The target was a type II toxin-antitoxin system RelE/ParE family toxin.

Target sequence: MFEVHLSTKAKKELEQLDENLRNRIVKILGVLQLDPVPVRFYDVKKMVGVENTYRIRIGKIRIIYTVIWKDKVVIVSKIGFRERVY

Starting nanobody, numbered sequentially along its chain: QVQLVESGGGLVQPGGSLRLSCAASGSNFSNYDFGWYRQAPGKQRELVAHIEDDGVTAYADSVKGRFTISRDNAKNTVYLQMNSLKPEDTAVYYCNEGRPVLSKGDFKIKFEPNSWGQGTQVTVSS

Predicted complex (target, then binder):
């Protein structure tokens, strides 16, 4: 099972979301513990030019995370709107 | 609060199949997410299958393609269909609520189940 960690930035971003959206995102992060690339249920893309880094889109929200496969660790670096990612 | 009773374990030969049941009592079963966990002797309890209230499922790599989690909201029951069983699948199997939370102390996502039932023993041996 993968350990899923949030950066300090991602934690703050998550906490700023309304309760329903926050709960939905936490459930998705829970799925990453079993399946770090959950293409069956979510809009997942591998990011170009960055190693082992993926984006899940939930409406206007993006979850950006990196998978450290050998250590079974997922690091969530951003949870934000597309405009904030630029 | 949901009370959970596991059943359906037994002794089976390698390559065999079993179906585990998790009977829930209490209100609001359809709003809960559930997981099947297992604990082999001397090992930590591990999550092997997860199902959400909306039907999203996920599996540990060790059981993908062999195990299927499902739910029947009319019967307040969660199932684990286990096919192509291996000796490594030998463990006590438990069901529990599987909703994840963000741990405040270490910024980790964790499943925080309320309490564990007795579980059901699965033994895969020739």
């Amino acid at each position: 099972m993968f350990e899923v960690h949030l950066s300090t930035k991602a934690k703050k971003e998550l906490e700023q979301l309304d309760e329903n959206l926050r709960n939905r995102i936490v459930k998705i992060l829970g799925v990453l513990q079993l399946d770090p690339v959950p293409v069956r249920f979510y809009d997942v893309k591998k990011m170009v030019g960055v190693e082992n880094t993926y984006r899940i889109r939930i409406g206007k929200i993006r979850i950006i995370y990196t998978v450290i496969w050998k250590d079974k660790v997922v690091i969530v670096s951003k949870i934000g709107f597309r405009e904030r990612v630029y | 609060q949901v009370q959970l009773v596991e059943s359906g374990g037994g002794l089976v030969q390698p390559g065999g199949s079993l179906r585990l049941s998790c009977a829930a009592s209490g209100s609001n079963f359809s709003n809960y997410d559930f997981g099947w966990y297992r604990q082999a002797p001397g090992k930590q309890r591990e999550l092997v299958a997860h199902i959400e209230d909306d039907g999203v499922t996920a599996y540990a790599d060790s059981v993908k393609g062999r195990f299927t989690i499902s739910r029947d909201n009319a019967k307040n029951t969660v199932y684990l269909q286990m096919n192509s069983l291996k000796p490594e699948d030998t463990a006590v199997y438990y069901c529990n609520e599987g909703r994840p939370v963000l741990s405040k102390g270490d910024f980790k996502i964790k499943f925080e189940p309320n309490s564990w039932g007795q579980g059901t023993q699965v033994t895969v041996s020739s």

Every structure and outcome described here was computed, and none was measured.

The first step was V56F, and predicted binding deteriorated sharply relative to the starting design, which served as the reference. In the binder's CDR2, V56 had rested against the target's F41 and Y42. With phenylalanine there, the binder could not be placed reliably, perhaps because another ring did not fit beside that aromatic pair.

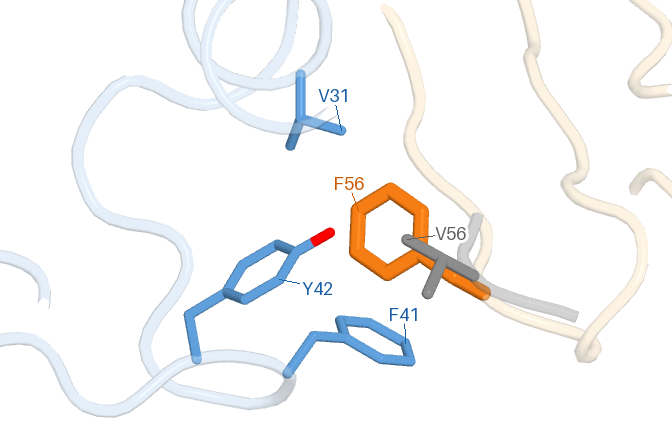
V56F near target V31, F41 and Y42, with the old side chain gray, the new one orange and target residues blue. Here and below, any dashes link polar atoms that lie close in one sampled model; a bond that most other predictions lack is treated as absent in the text.

With A58G and L102I made together, the binder was predicted to hold the target far more loosely. A58 in CDR2 had met target L34, and L102 in CDR3 had lain against target L6 and K11. The variant gave no trustworthy complex, and this step could not separate the loss of a methyl group from the change in branching.

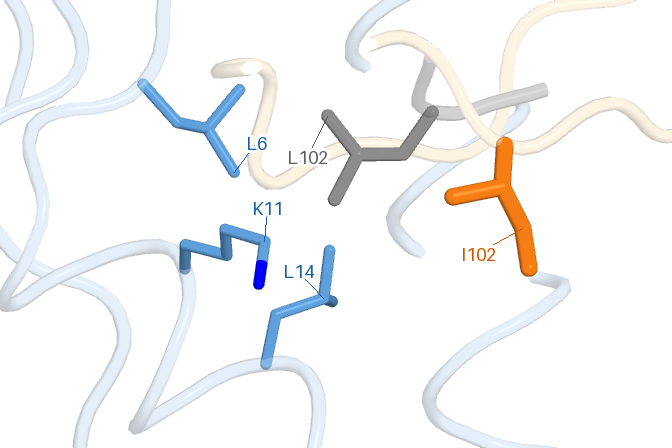
L102I, overlaid on the earlier design's pose, with target L6, K11 and L14.

According to the prediction, G55V made the binder much worse at holding the target. G55 in CDR2 had only grazed target F41, and the variant's placement was uncertain, so contacts explained little. Glycine allows backbone angles that valine resists, and the loop may have needed that freedom.

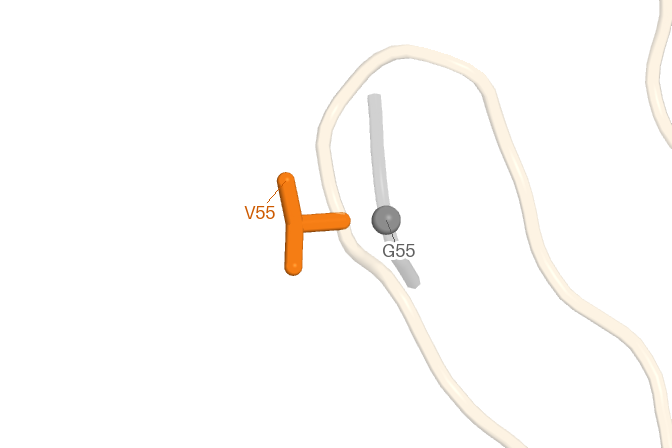
G55V, with no target residue near enough to be drawn.

The modelled complex with the L102F variant was far weaker than the reference. Leucine had fitted against target L6 and K11, whereas phenylalanine yielded no dependable binding mode. Both are hydrophobic, so size or shape was the likelier problem.

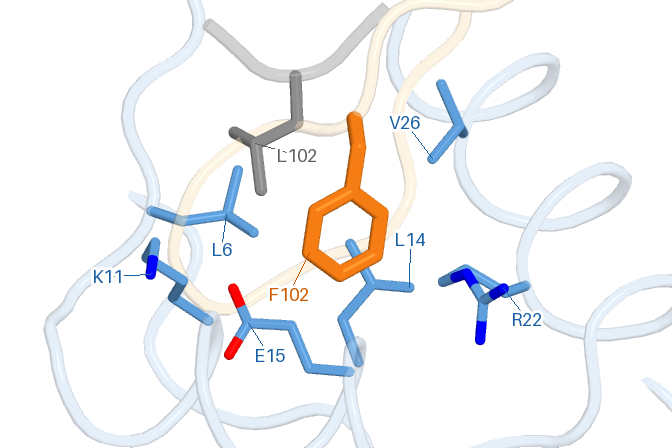
L102F, overlaid on the earlier design's pose, with target L6, K11, L14, E15, R22 and V26.

The variant carrying Y59T and I109F was expected to bind much less strongly. Y59 in CDR2 had merely brushed target L34. I109 in CDR3 had made a backbone hydrogen bond with target V4 while nestling among V4, L6, L29 and Q33. No convincing complex emerged. A ring might have crowded that largely hydrophobic site, but neither edit was tested alone.

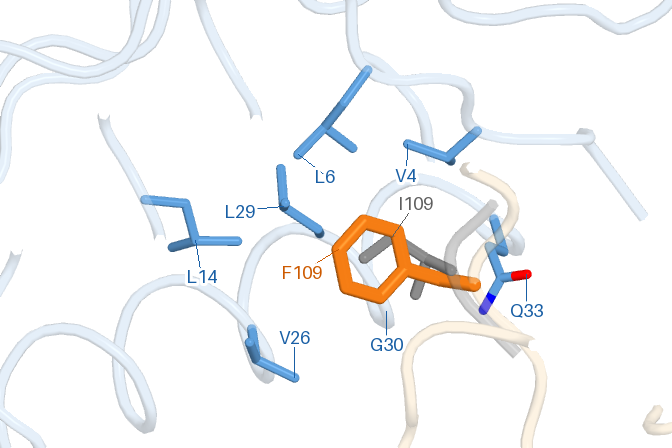
I109F with target V4, L6, L14, V26, L29, G30 and Q33.

The next step paired F107L with I109L, and computed binding fell steeply. These CDR3 residues had hydrogen-bonded to the backbone of a target strand, at L6 and V4 respectively, and F107 had also leaned on target L6, T8 and K11. The variant could not be positioned with confidence. Leucine can make the same backbone bonds, which suggested a problem of side-chain fit at one or both positions.

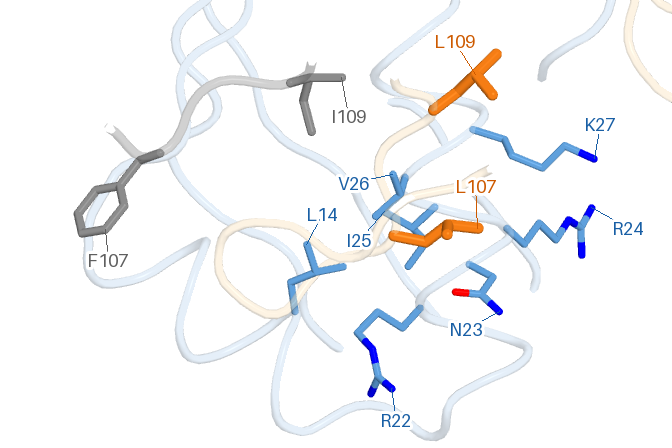
I109L and F107L, overlaid on the earlier design's pose, with target L14 and R22 through K27.

Once P100E was introduced, the binder was predicted to bind far more loosely. P100 in CDR3 had sat on a target helix at V26, K27 and G30, and the variant found no reliable placement. Glutamate might have paired with K27, but the cost of partly burying its charge, or of losing proline's rigidity, plausibly outweighed that attraction.

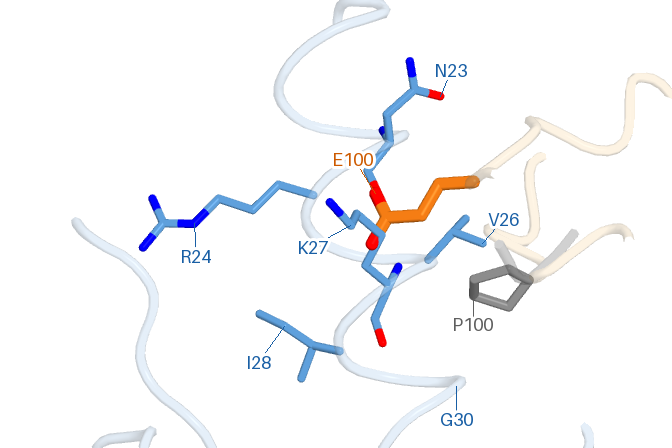
P100E, overlaid on the earlier design's pose, with target N23, R24, V26, K27, I28 and G30.

In the prediction, V56T left the binder worse at holding the target. Threonine kept valine's contacts with target F41 and Y42, although binder L102 lost its contact with target K11. Threonine closely resembles valine in shape, so its hydroxyl probably suited the aromatic patch less well than a methyl group.

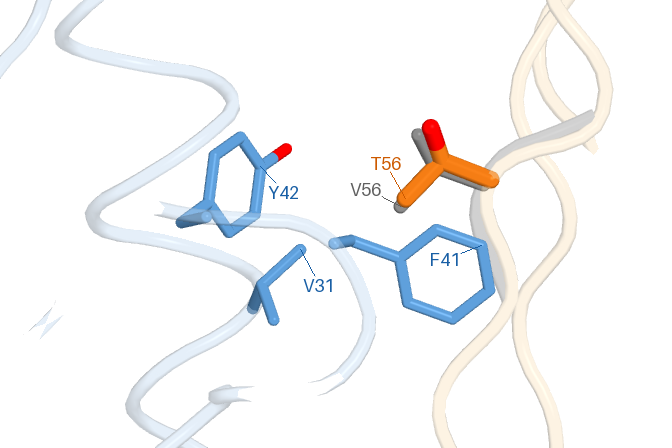
V56T with target V31, F41 and Y42.

With L102I alone, the computed complex was much weaker than the reference, still the starting design. Leucine's contacts with target L6 and K11 gave way to an uncertain arrangement. This edit was therefore harmful without A58G, whose own effect remained unknown. Moving the branch nearer the backbone apparently spoiled the fit even at equal size.

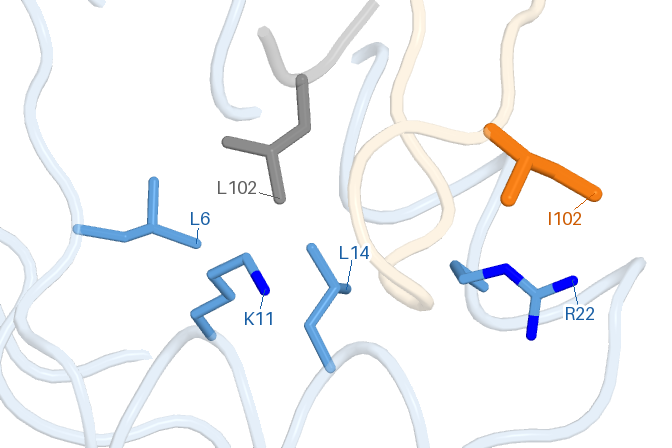
L102I, overlaid on the earlier design's pose, with target L6, K11, L14 and R22.

The P100F variant was predicted to bind more strongly and became the reference. Proline had contacted target V26, K27 and G30, whereas phenylalanine met only G30, and binder F111 lost its contacts with target G30 and Q33. Packing alone thus did not explain the gain. However, binder R99 no longer lay close to target K27, which may have eased repulsion between positive charges. A flat ring could also suit the space that glycine leaves on a helix.

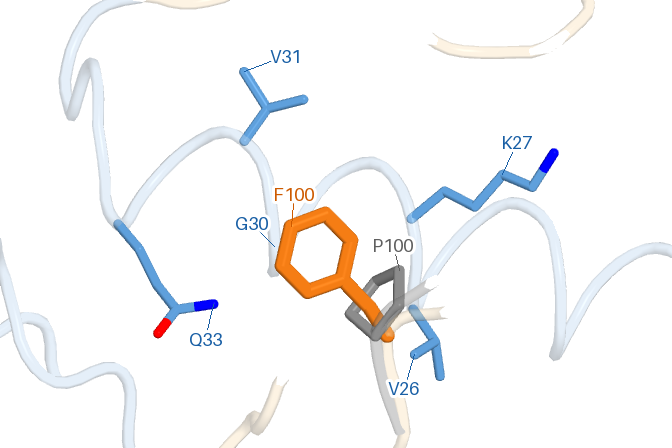
P100F with target V26, K27, G30, V31 and Q33.

E52L and F107L followed together; predicted binding improved, and both were carried forward. In CDR2, E52 had pressed against target K27, while L52 lightly touched K27, V31 and Y42. L107 kept the backbone bond to target L6 and the contacts with L6 and K11, but lost T8. Elsewhere, binder F100 gained contacts with target V26 and K27, and binder D33 settled against K27.

A closer fit on the helix may have helped, though neither edit could be credited alone. The result also cast suspicion on I109L in the earlier pairing with F107L, with the caveat that the background had changed.

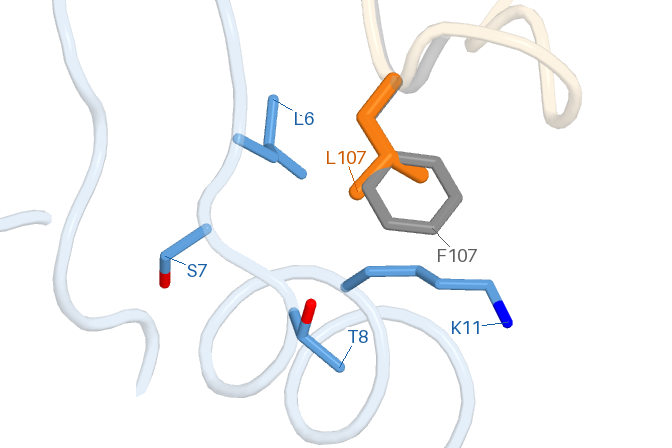
F107L with target L6, S7, T8 and K11.

When L102F was tried on this new reference, the binder was modelled as binding far more loosely. Phenylalanine touched target L6 and K11 just as leucine had, so the contacts did not account for the loss. Its poor showing in both backgrounds pointed to a preference for leucine's shape.

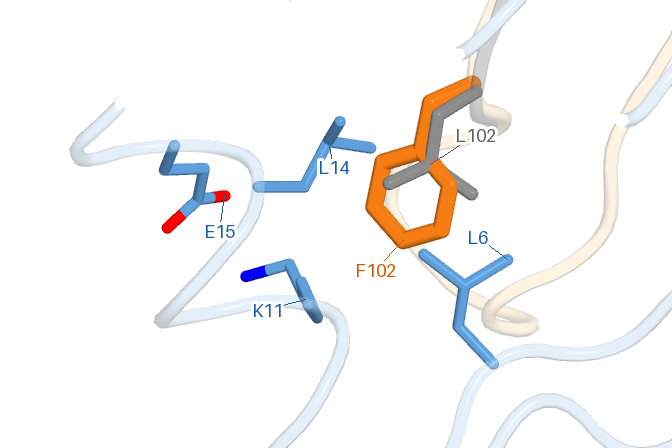
L102F with target L6, K11, L14 and E15.

According to the prediction, T57P made the binder better at holding the target, and the edit joined the reference. T57 in CDR2 had skimmed target R40 and F41, whereas proline lay against F41. Binder L52 and D53 also gained packing against target K27. Proline's nonpolar ring often suits an aromatic partner, and its rigidity may have steadied the loop.

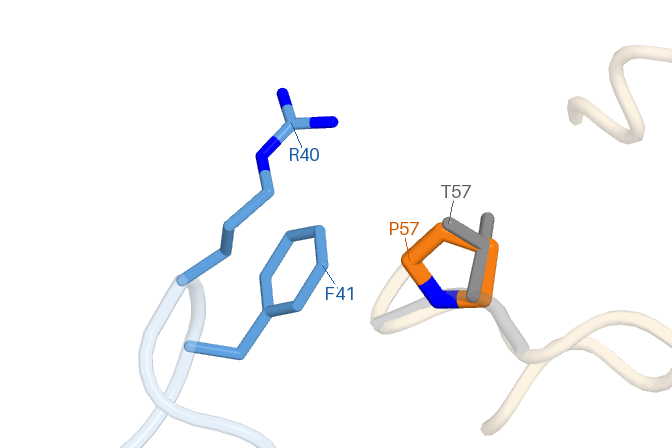
T57P with target R40 and F41.

The complex with the Y59V variant was computed to be about as tight as the reference, and the edit was not kept. Both side chains made only glancing contact with target L34, consistent with a tolerant position at the rim. In hindsight, I109F seemed the likelier cause of the loss seen when it accompanied Y59T.

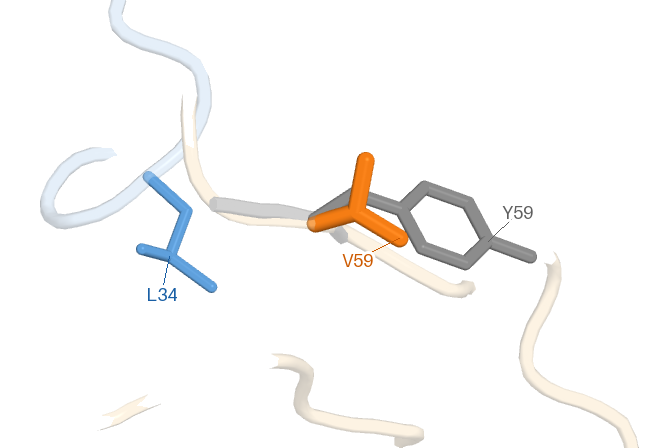
Y59V with target L34.

The variant with L52F and A58S was expected to bind much less strongly and was dropped. F52 added target G30 and L34 to leucine's contacts with K27 and V31, while S58, like alanine, met L34. Binder H50 also reached L34. Around target K27, binder D33 lost its salt bridge and packing, D53 lost its packing, and D54 formed a new salt bridge. The larger ring may have disturbed this charged cluster, or serine may have been too polar beside L34. Either way, new contacts did not guarantee a better prediction.

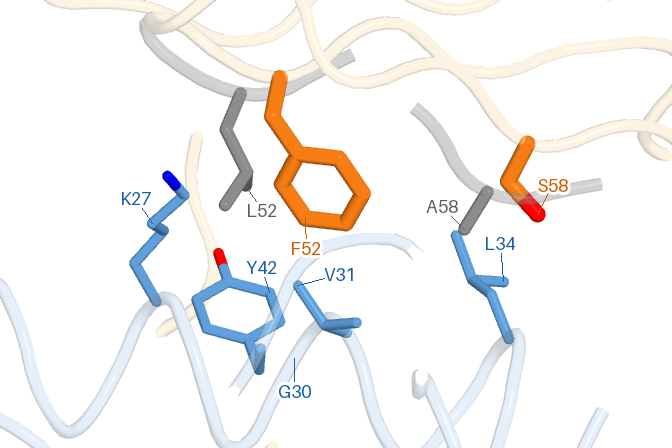
L52F and A58S with target K27, G30, V31, L34 and Y42.

Another step tested A58V, and predicted binding stayed essentially unchanged, so the reference stood. Valine met target L34 as alanine had, suggesting room for a slightly larger nonpolar group but little reward for it.

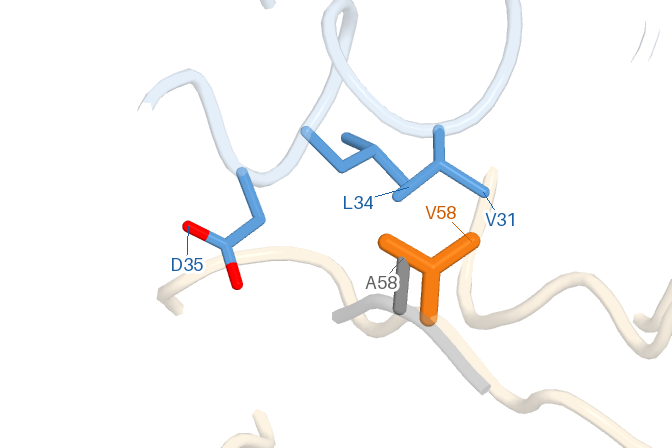
A58V with target V31, L34 and D35.

The best design overall carried E52L, T57P, P100F and F107L. It was predicted to bind far better than the start, with a confidently modelled interface.

Final sequence: QVQLVESGGGLVQPGGSLRLSCAASGSNFSNYDFGWYRQAPGKQRELVAHILDDGVPAYADSVKGRFTISRDNAKNTVYLQMNSLKPEDTAVYYCNEGRFVLSKGDLKIKFEPNSWGQGTQVTVSS

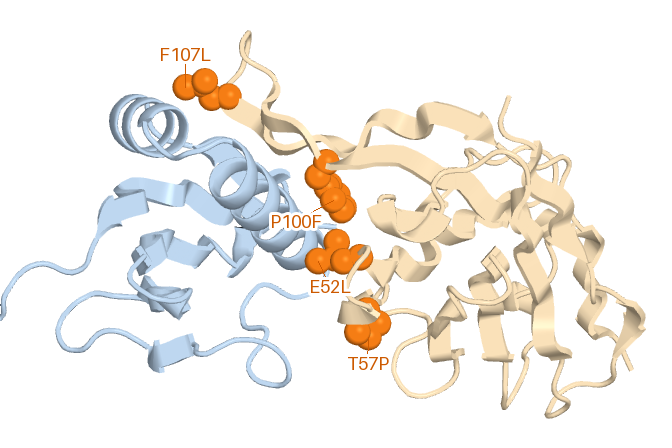
The whole final complex, with the target pale blue, the binder pale orange and side chains that differ from the start as orange spheres.

The predictions favored a binder whose CDR3 paired with the target's strand, through backbone bonds from positions 107 and 109 to target L6 and V4, with binder K108 forming a salt bridge to target E3. Leucine served at 107, and isoleucine was best retained at 109, although its replacements were tested only alongside other edits. Position 102 strongly preferred leucine to isoleucine or phenylalanine.

On the target's helix, the favored binder placed F100 over V26, K27 and G30, set L52 against K27 and V31, and offered acidic D33 and D53 to K27. Compact nonpolar residues suited the remaining surface: binder V56 and P57 at the target's F41 and Y42 patch, and alanine or valine at 58, which joined framework L47 against target L34.

The predictions argued against glutamate at binder position 100, valine in place of G55, phenylalanine or threonine at 56, and L52F combined with A58S. Overall, they favored hydrophobic side chains matched in shape to each site, with acidic partners kept around target K27.